Reading a nanobody interface on a bacterial protein

The target is an unannotated bacterial protein, or possibly one domain of it: MSELDITVKDVSGAQRQEVTVPGNAAALKIIAALVNQMNLPVNSPDNTPMSYKFHHEETGRQIKDEMTLLEAGVSNGDSLRLVPEIVAG

The starting binder is a nanobody: QVQLAESGGGLVQAGGSLRLSCAASGRTSRITEMGWFRQAPGKERDFVAGIIISSGSTYYADSVKGRFTITRDNYKNTLYLQMDSLKPEDTAVYYCKGLVAYPLPDVYIYVWGQGTLVTVSS

Here is the predicted structure of the unmutated complex.
Amino acid sequence: MSELDITVKDVSGAQRQEVTVPGNAAALKIIAALVNQMNLPVNSPDNTPMSYKFHHEETGRQIKDEMTLLEAGVSNGDSLRLVPEIVAG
Amino acid sequence: QVQLAESGGGLVQAGGSLRLSCAASGRTSRITEMGWFRQAPGKERDFVAGIIISSGSTYYADSVKGRFTITRDNYKNTLYLQMDSLKPEDTAVYYCKGLVAYPLPDVYIYVWGQGTLVTVSS
Repeated sequence: MSELDITVKDVSGAQRQEVTVPGNAAALKIIAALVNQMNLPVNSPDNTPMSYKFHHEETGRQIKDEMTLLEAGVSNGDSLRLVPEIVAG
Repeated sequence: QVQLAESGGGLVQAGGSLRLSCAASGRTSRITEMGWFRQAPGKERDFVAGIIISSGSTYYADSVKGRFTITRDNYKNTLYLQMDSLKPEDTAVYYCKGLVAYPLPDVYIYVWGQGTLVTVSS
């Protein structure tokens, strides 16, 4: 099992945290843990639910929830941005 | 959010002592293990010492065993590293690391501090 050393940022880049995460876990699981760790809002100001996606800064791509970070090509030292999306009804 | 902040680094002569501190803040009840790592110039980050929070069990790298002591103050949520009989090869940036458990979705992550520099002069 490979661990990945990454910098995680919120959408603005103002919150940054160096973490080590399991590279073989699905991105959705890691996102949920990091949303909790960084105390990110899970509802918009009007109480509409939000979900977060990883944006891989080095490739410019959004990582699919079902992929592992290793499958997505994330390497040690890379940056992932947690980008909120409004959950559509 | 768990945040770790190291302090206590500085310049010390060989044979001297320093005590490093790592203050944990935020949701500290989620921390299951803590430890110290160090990175010397031009080298990879190496393990120094660790503690399992629930049992209090400690463990050390061979290079520091008998000279360094890791302790934790549960009241202050602070991890300490007492470094005695310091040698020039102990010169490094020392990092605090915490293992944080997230039971939903049952994931563990490591959170790192920003480091504190220790310089041991000969």

The site joins a strand of the target, Q17 to P22, with a helical face running from K29 to Q37. Binder residues Y110 and W112 form backbone hydrogen bonds with the strand, while the CDR3 residues Y102 and P105 rest on the helix. Numbering is sequential along each chain and follows no antibody scheme. Every structure and binding effect here is computed, and nothing has been measured. Each mutant is made from, and compared with, the best design so far, called the parent sequence.

1. Binder V107 grazes target K29 and A33, while Y110 lies against E3 and T20 and bonds to the T20 backbone. Is binding preserved, improved or reduced by V107P with Y110H? It is predicted to be greatly reduced. No reliable bound structure emerges, so neither replacement can be singled out.

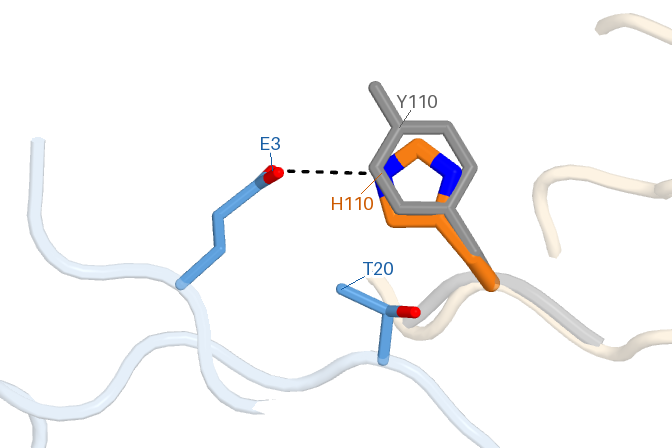
Y110H beside target E3 and T20, with the old side chain gray, the new one orange and target residues blue. Each close-up shows one of several predicted models, with close polar atoms joined by dashes; the discussion ignores those that don't recur across predictions.

2. Next to Y110 and its contacts with target E3 and T20, binder V111 only brushes Q17, E18, V19 and Q37. What do Y110R and V111W do to the interaction? They loosen it, by prediction. The placement becomes uncertain; tryptophan may be too bulky here, but arginine could also be responsible.

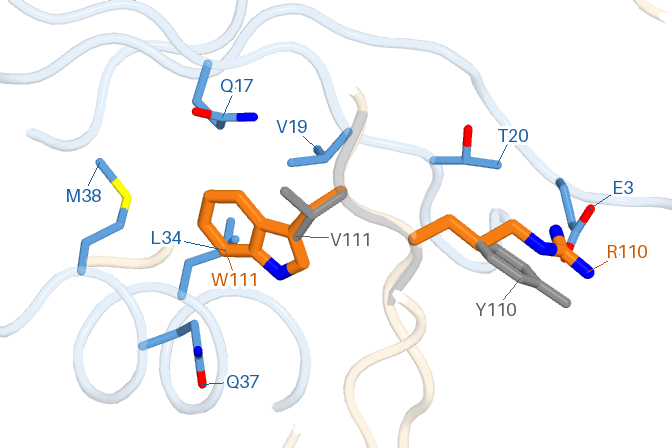
V111W and Y110R with target E3, Q17, V19, T20, L34, Q37 and M38.

3. Binder Y102 covers target A33, N36 and Q37 and hydrogen-bonds to Q37, while Y110 meets E3 and T20. Would Y102H with Y110L be worth keeping? No, predicted binding declines steeply. The mutant finds no dependable pose, perhaps because its contacts with helix and strand are disturbed together.

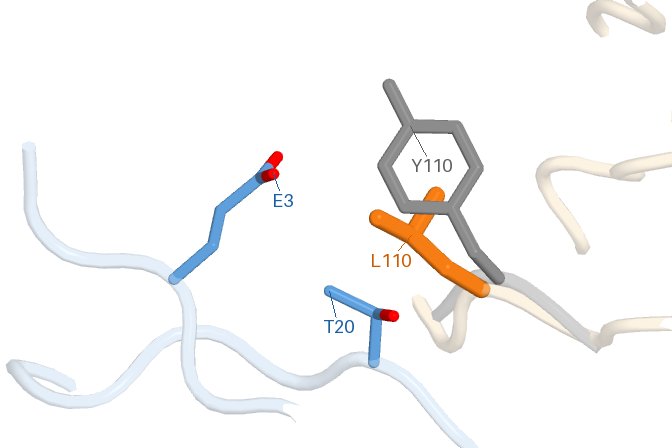
Y110L near target E3 and T20.

4. Binder V107 has only a light touch on target K29 and A33, as Y108 has on P22. Do V107F and Y108L impair binding? Yes, modelled binding is badly impaired. No trustworthy complex appears, and such faint original contacts do not explain the loss.

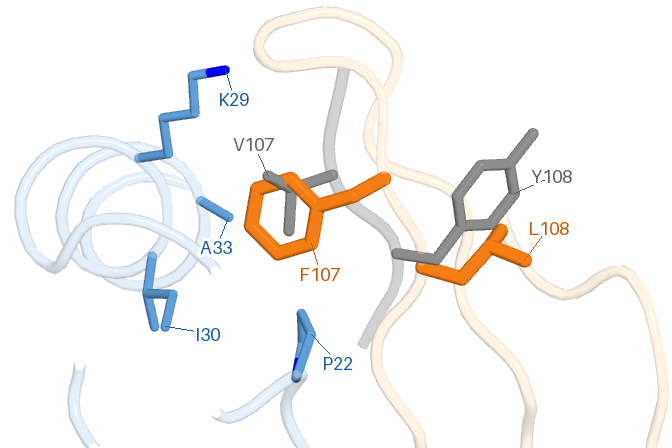
V107F and Y108L with target P22, K29, I30 and A33.

5. Binder V107 skims target K29 and A33, and V111 skims Q17 to V19 and Q37. Does V107W with V111Y make a stronger binder, a weaker one, or no change? Essentially no change is predicted. W107 settles against target P22 and K29, and Y111 against Q17, V19, L34 and Q37. Binder R27 gains contacts, but V2 and Y102 lose hydrogen bonds to Q37, so gains and losses may cancel. The parent sequence stays.

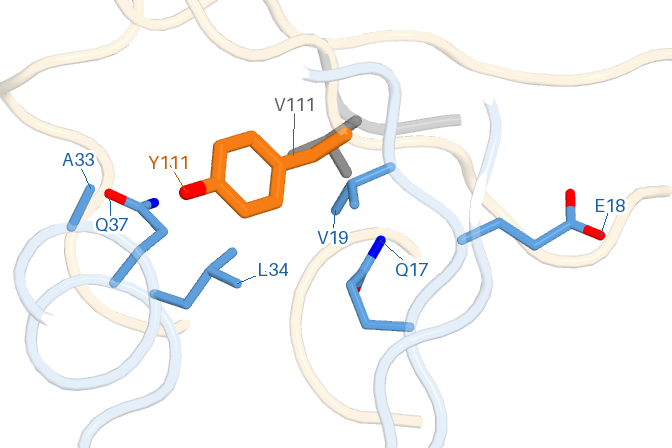
V111Y among target Q17, E18, V19, A33, L34 and Q37.

6. In CDR1, binder R27 hydrogen-bonds to target N36. In what direction, if any, does R27L move binding? Predicted binding stays about where it was. Leucine makes no lasting contact, which suggests that the arginine's bond contributes little. The replacement is not kept.

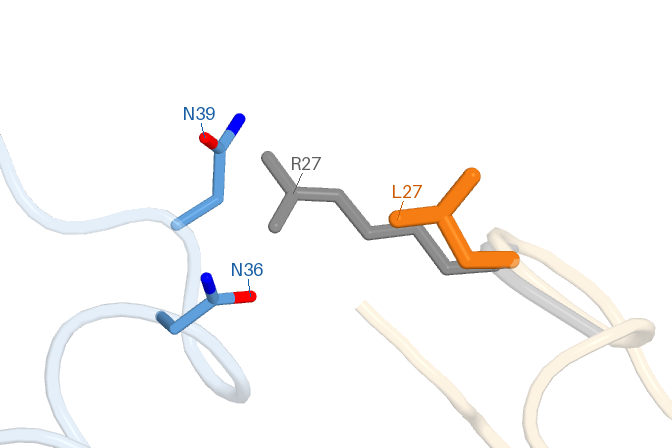
R27L near target N36 and N39.

7. Binder V111 sits just within reach of target Q17, E18, V19 and Q37. Is binding preserved, improved or reduced by V111L alone? It is greatly improved in the prediction, and this mutant becomes the parent sequence. Leucine nestles against Q17 and Q37. Binder I109 trades Q37 for the hydrophobic V19 and L34, R30 gains a hydrogen bond to N36, and Y102 loses its contact there. The extra carbon probably fills a gap between strand and helix.

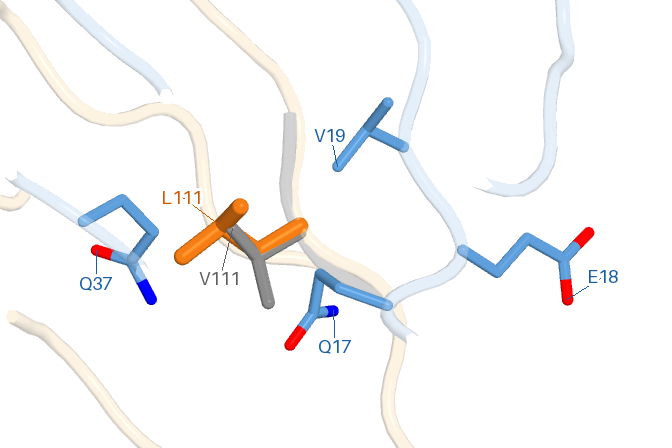
V111L with target Q17, E18, V19 and Q37.

8. Binder R30 now bonds to target N36, and Y102 rests on A33 and Q37, hydrogen-bonding to the latter. What do R30W and Y102F do to the interaction? Nothing notable; it is expected to hold. W30 hardly reaches N36, while F102 keeps the ring contacts. Both side-chain hydrogen bonds seem dispensable, though new bonds from binder Q1 to Q37 and D106 to K29 may compensate. The pair is not adopted.

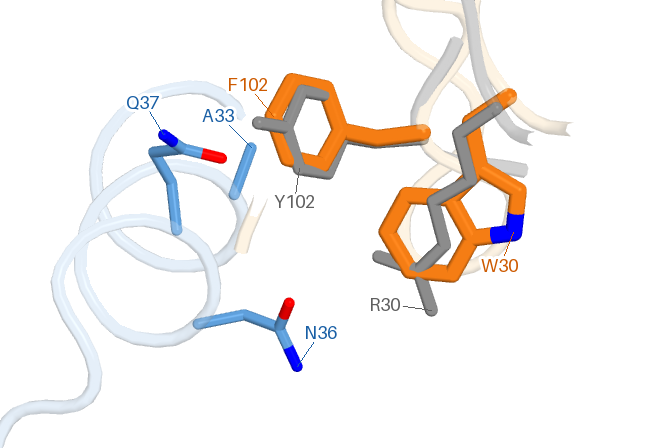
Y102F and R30W beside target A33, N36 and Q37.

9. Binder L111 fits against target Q17 and Q37. Would L111F be worth keeping? No, computed binding falls sharply, and the pose becomes unreliable. A rigid ring probably fits less easily than leucine. Size cannot be the whole explanation, since tyrosine was tolerated here alongside W107.

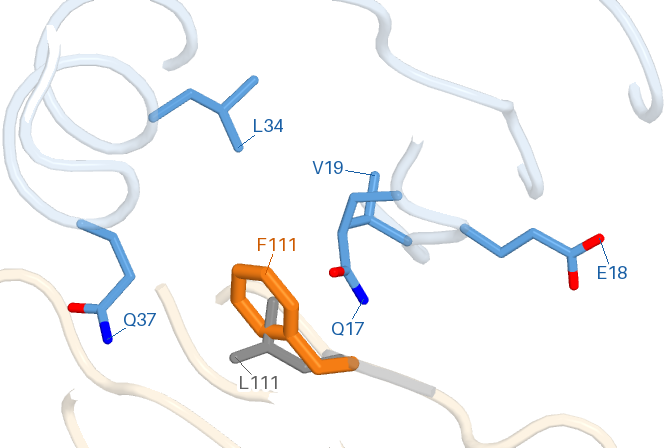
L111F among target Q17, E18, V19, L34 and Q37.

10. Binder Y110 lies on target T20, and their backbones are hydrogen-bonded. Does Y110P impair binding? Yes, severely, according to the prediction, which yields no convincing complex. Proline has no amide hydrogen to donate and restricts the backbone, so it likely breaks the pairing with the target strand.

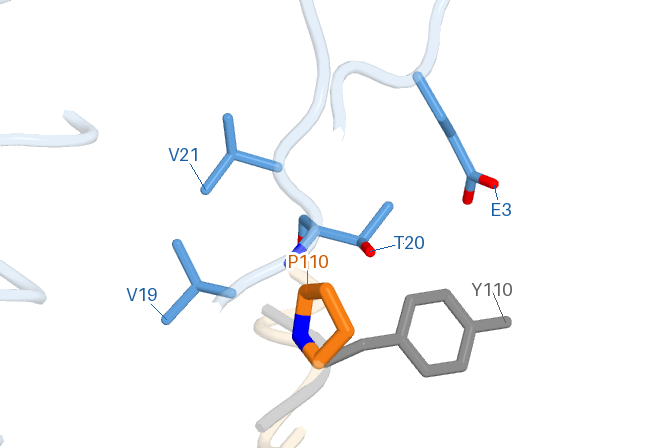
Y110P laid onto the parent's pose, with target E3, V19, T20 and V21.

11. Binder I109 sits among target V19, V21 and L34, and Y110 pairs with T20. Does I109T with Y110R give a stronger binder, a weaker one, or no change? A much weaker one is predicted, with no settled placement. Threonine would put a hydroxyl into a hydrophobic patch, a plausible cost that cannot be separated from the arginine's effect.

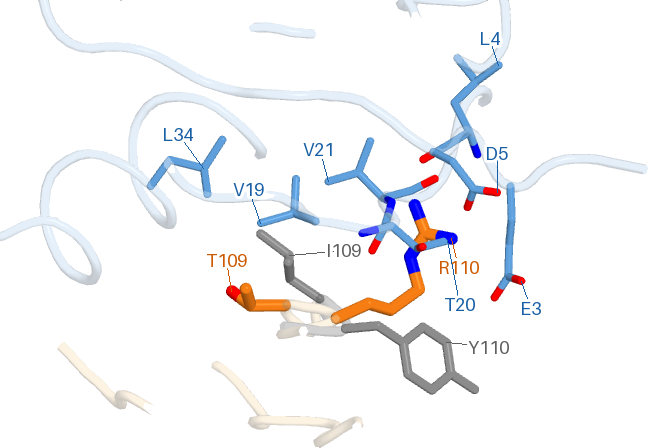
I109T and Y110R laid onto the parent's pose, with target E3, V19, T20, V21 and L34.

12. On the target helix, binder Y102 contacts A33 and Q37, and P105 contacts K29 and A32. Which way, if any, do Y102T and P105W move binding? Far downward, as modelled. T102 reaches only A33, and W105 finds no steady partner. Binder L104, D106 and V107 gather around K29, with D106 forming a salt bridge, but this apparently cannot make up for the lost coverage of the helix.

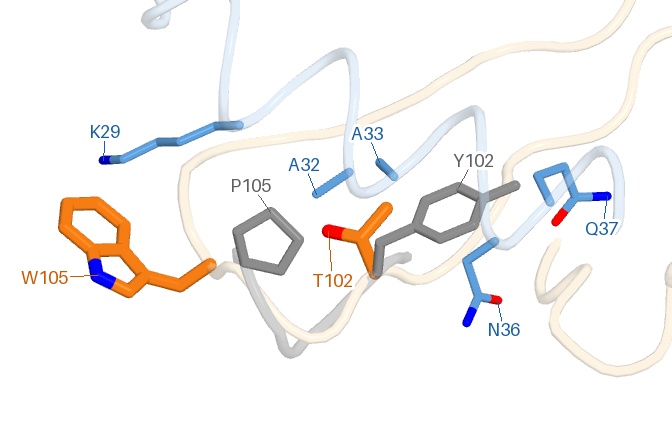
Y102T and P105W with target K29, A32, A33, N36 and Q37.

13. Again binder Y102 lies on target A33 and Q37, and P105 on K29 and A32. Is binding preserved, improved or reduced by Y102F with P105V? Predicted binding improves, giving a new parent sequence. F102 keeps both partners without the hydrogen bond, and V105 leans on K29 alone. Removing proline may let the loop settle better, but the contacts show no obvious gain and neither replacement is tested alone.

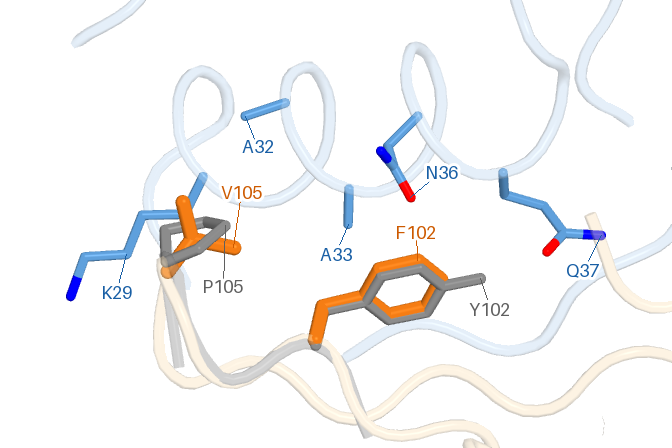
Y102F and P105V with target K29, A32, A33, N36 and Q37.

14. Binder F102 rests on target A33 and Q37, and Y110 on E3 and T20. What do F102Y and Y110R do to the interaction? They are predicted to loosen it greatly. Yet R110 forms a salt bridge with E3 and keeps the T20 pairing, while Y102 hydrogen-bonds to N36 and Q37. Binder R27 and V100 also gain contacts, as V2 and R30 lose bonds. The new polar contacts may not repay the cost of shedding water.

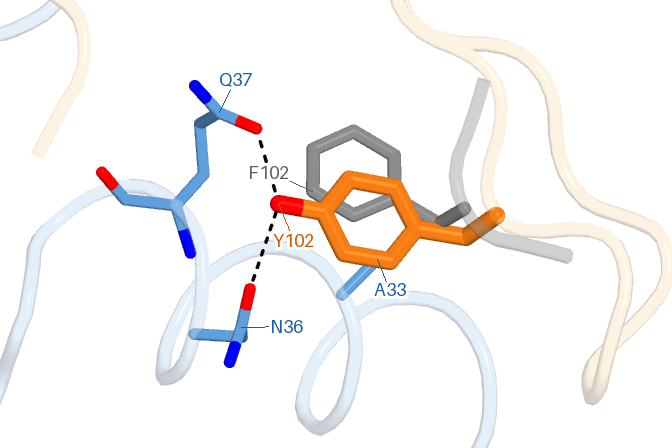
F102Y beside target A33, N36 and Q37.

15. Binder V107 now leans on target K29, and Y110 still meets E3 and T20. Would V107P with Y110R be worth keeping? No, expected binding drops a long way, and no credible pose remains. Proline may distort the loop. Every mutant carrying R110 has fared worse, though always with a second replacement.

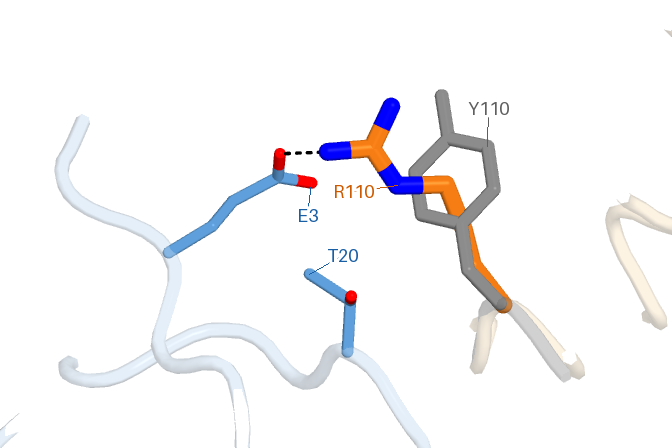
Y110R near target E3 and T20.

16. Binder S29 has no regular target contact, while Y110 lies against E3 and T20. Do S29D and Y110D impair binding? No, they are predicted to improve it, and both enter the parent sequence. D29 still makes no steady contact. D110 keeps the T20 contacts but puts a negative charge near the acidic E3. These contacts do not explain the gain, and the credit cannot be divided.

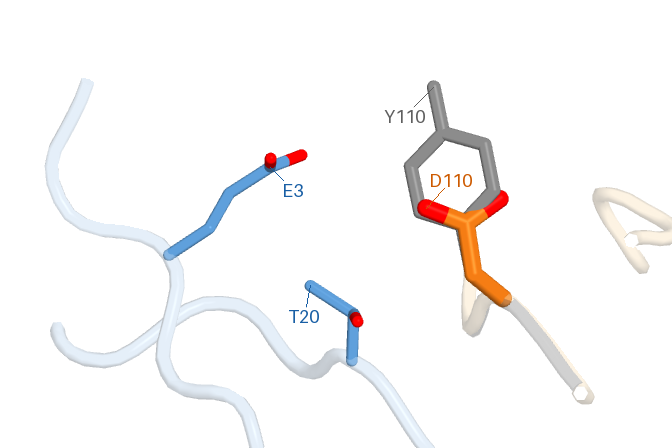
Y110D near target E3 and T20.

17. Binder V105 and V107 both rest against target K29. Does V105F with V107F make a stronger binder, a weaker one, or no change? The prediction is a weaker binder. F105 shifts to A32 and A33, while F107 spreads over P22, K29, I30 and A33. Two rings touch more of the target but may crowd the loop against the helix.

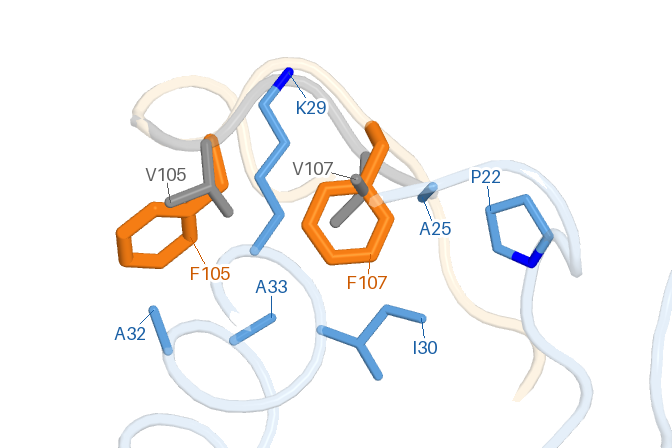
V107F and V105F with target P22, A25, K29, I30, A32 and A33.

18. Binder V105 contacts target K29, and D110 pairs with T20 close to E3. In what direction, if any, do V105T and D110Y move binding? Downward, in the computed comparison. T105 stays on K29, and Y110 regains its contact with E3 while keeping T20. Threonine may suit the lysine's hydrocarbon stem less well than valine, or aspartate may be preferable at 110; this pair cannot tell us which.

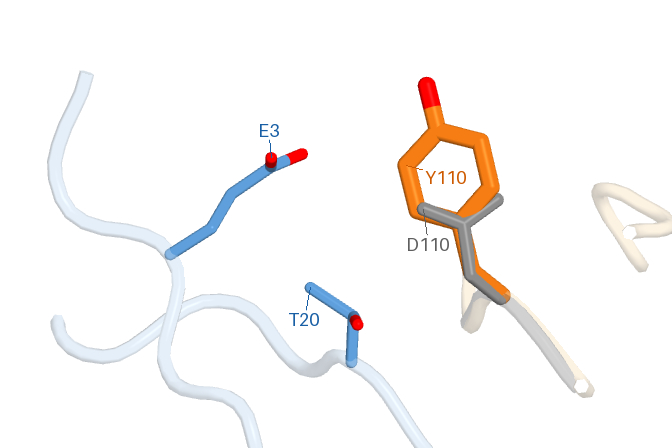
D110Y near target E3 and T20.

The best design carries S29D, Y102F, P105V, Y110D and V111L. It has a confidently modelled interface and is predicted to bind far better than the start: QVQLAESGGGLVQAGGSLRLSCAASGRTDRITEMGWFRQAPGKERDFVAGIIISSGSTYYADSVKGRFTITRDNYKNTLYLQMDSLKPEDTAVYYCKGLVAFPLVDVYIDLWGQGTLVTVSS

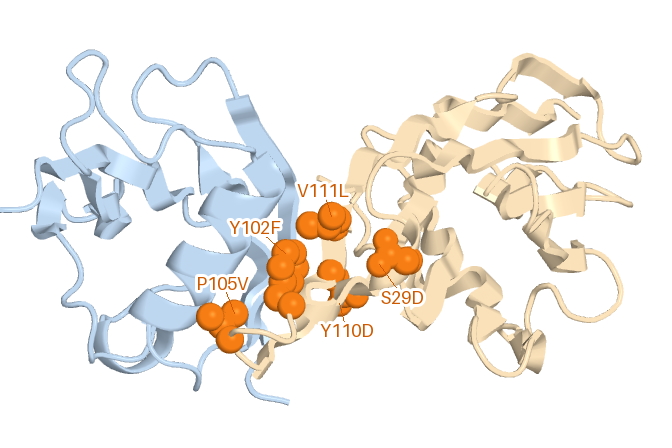
The final complex, with the target pale blue, the binder pale orange and side chains that differ from the start as orange spheres.

What, then, does this target want? The predictions favor a binder that pairs with its exposed strand, through backbone bonds from position 110 to target T20 and from W112 to E18, with binder R45 forming a salt bridge to E18. Between strand and helix they favor aliphatic side chains. Leucine at 111, against target Q17 and Q37, is the only improvement traced to a single replacement, and I109 sits beside it on target V19, V21 and L34.

On the helix, the favored arrangement is phenylalanine at 102 over target A33 and Q37, with compact valines at 105 and 107 against K29. The binder's N-terminus adds backbone bonds to Q37. Aspartates at binder 29 and 110 help as a pair, for reasons that remain unclear.

The predictions argue most directly against proline at 110 and phenylalanine at 111. With less certainty, because the evidence comes from paired replacements, they disfavor arginine at 110, proline at 107, threonine at 102 or 109, and large rings at 105. An added salt bridge or a broader contact is not enough, by itself, to expect tighter binding.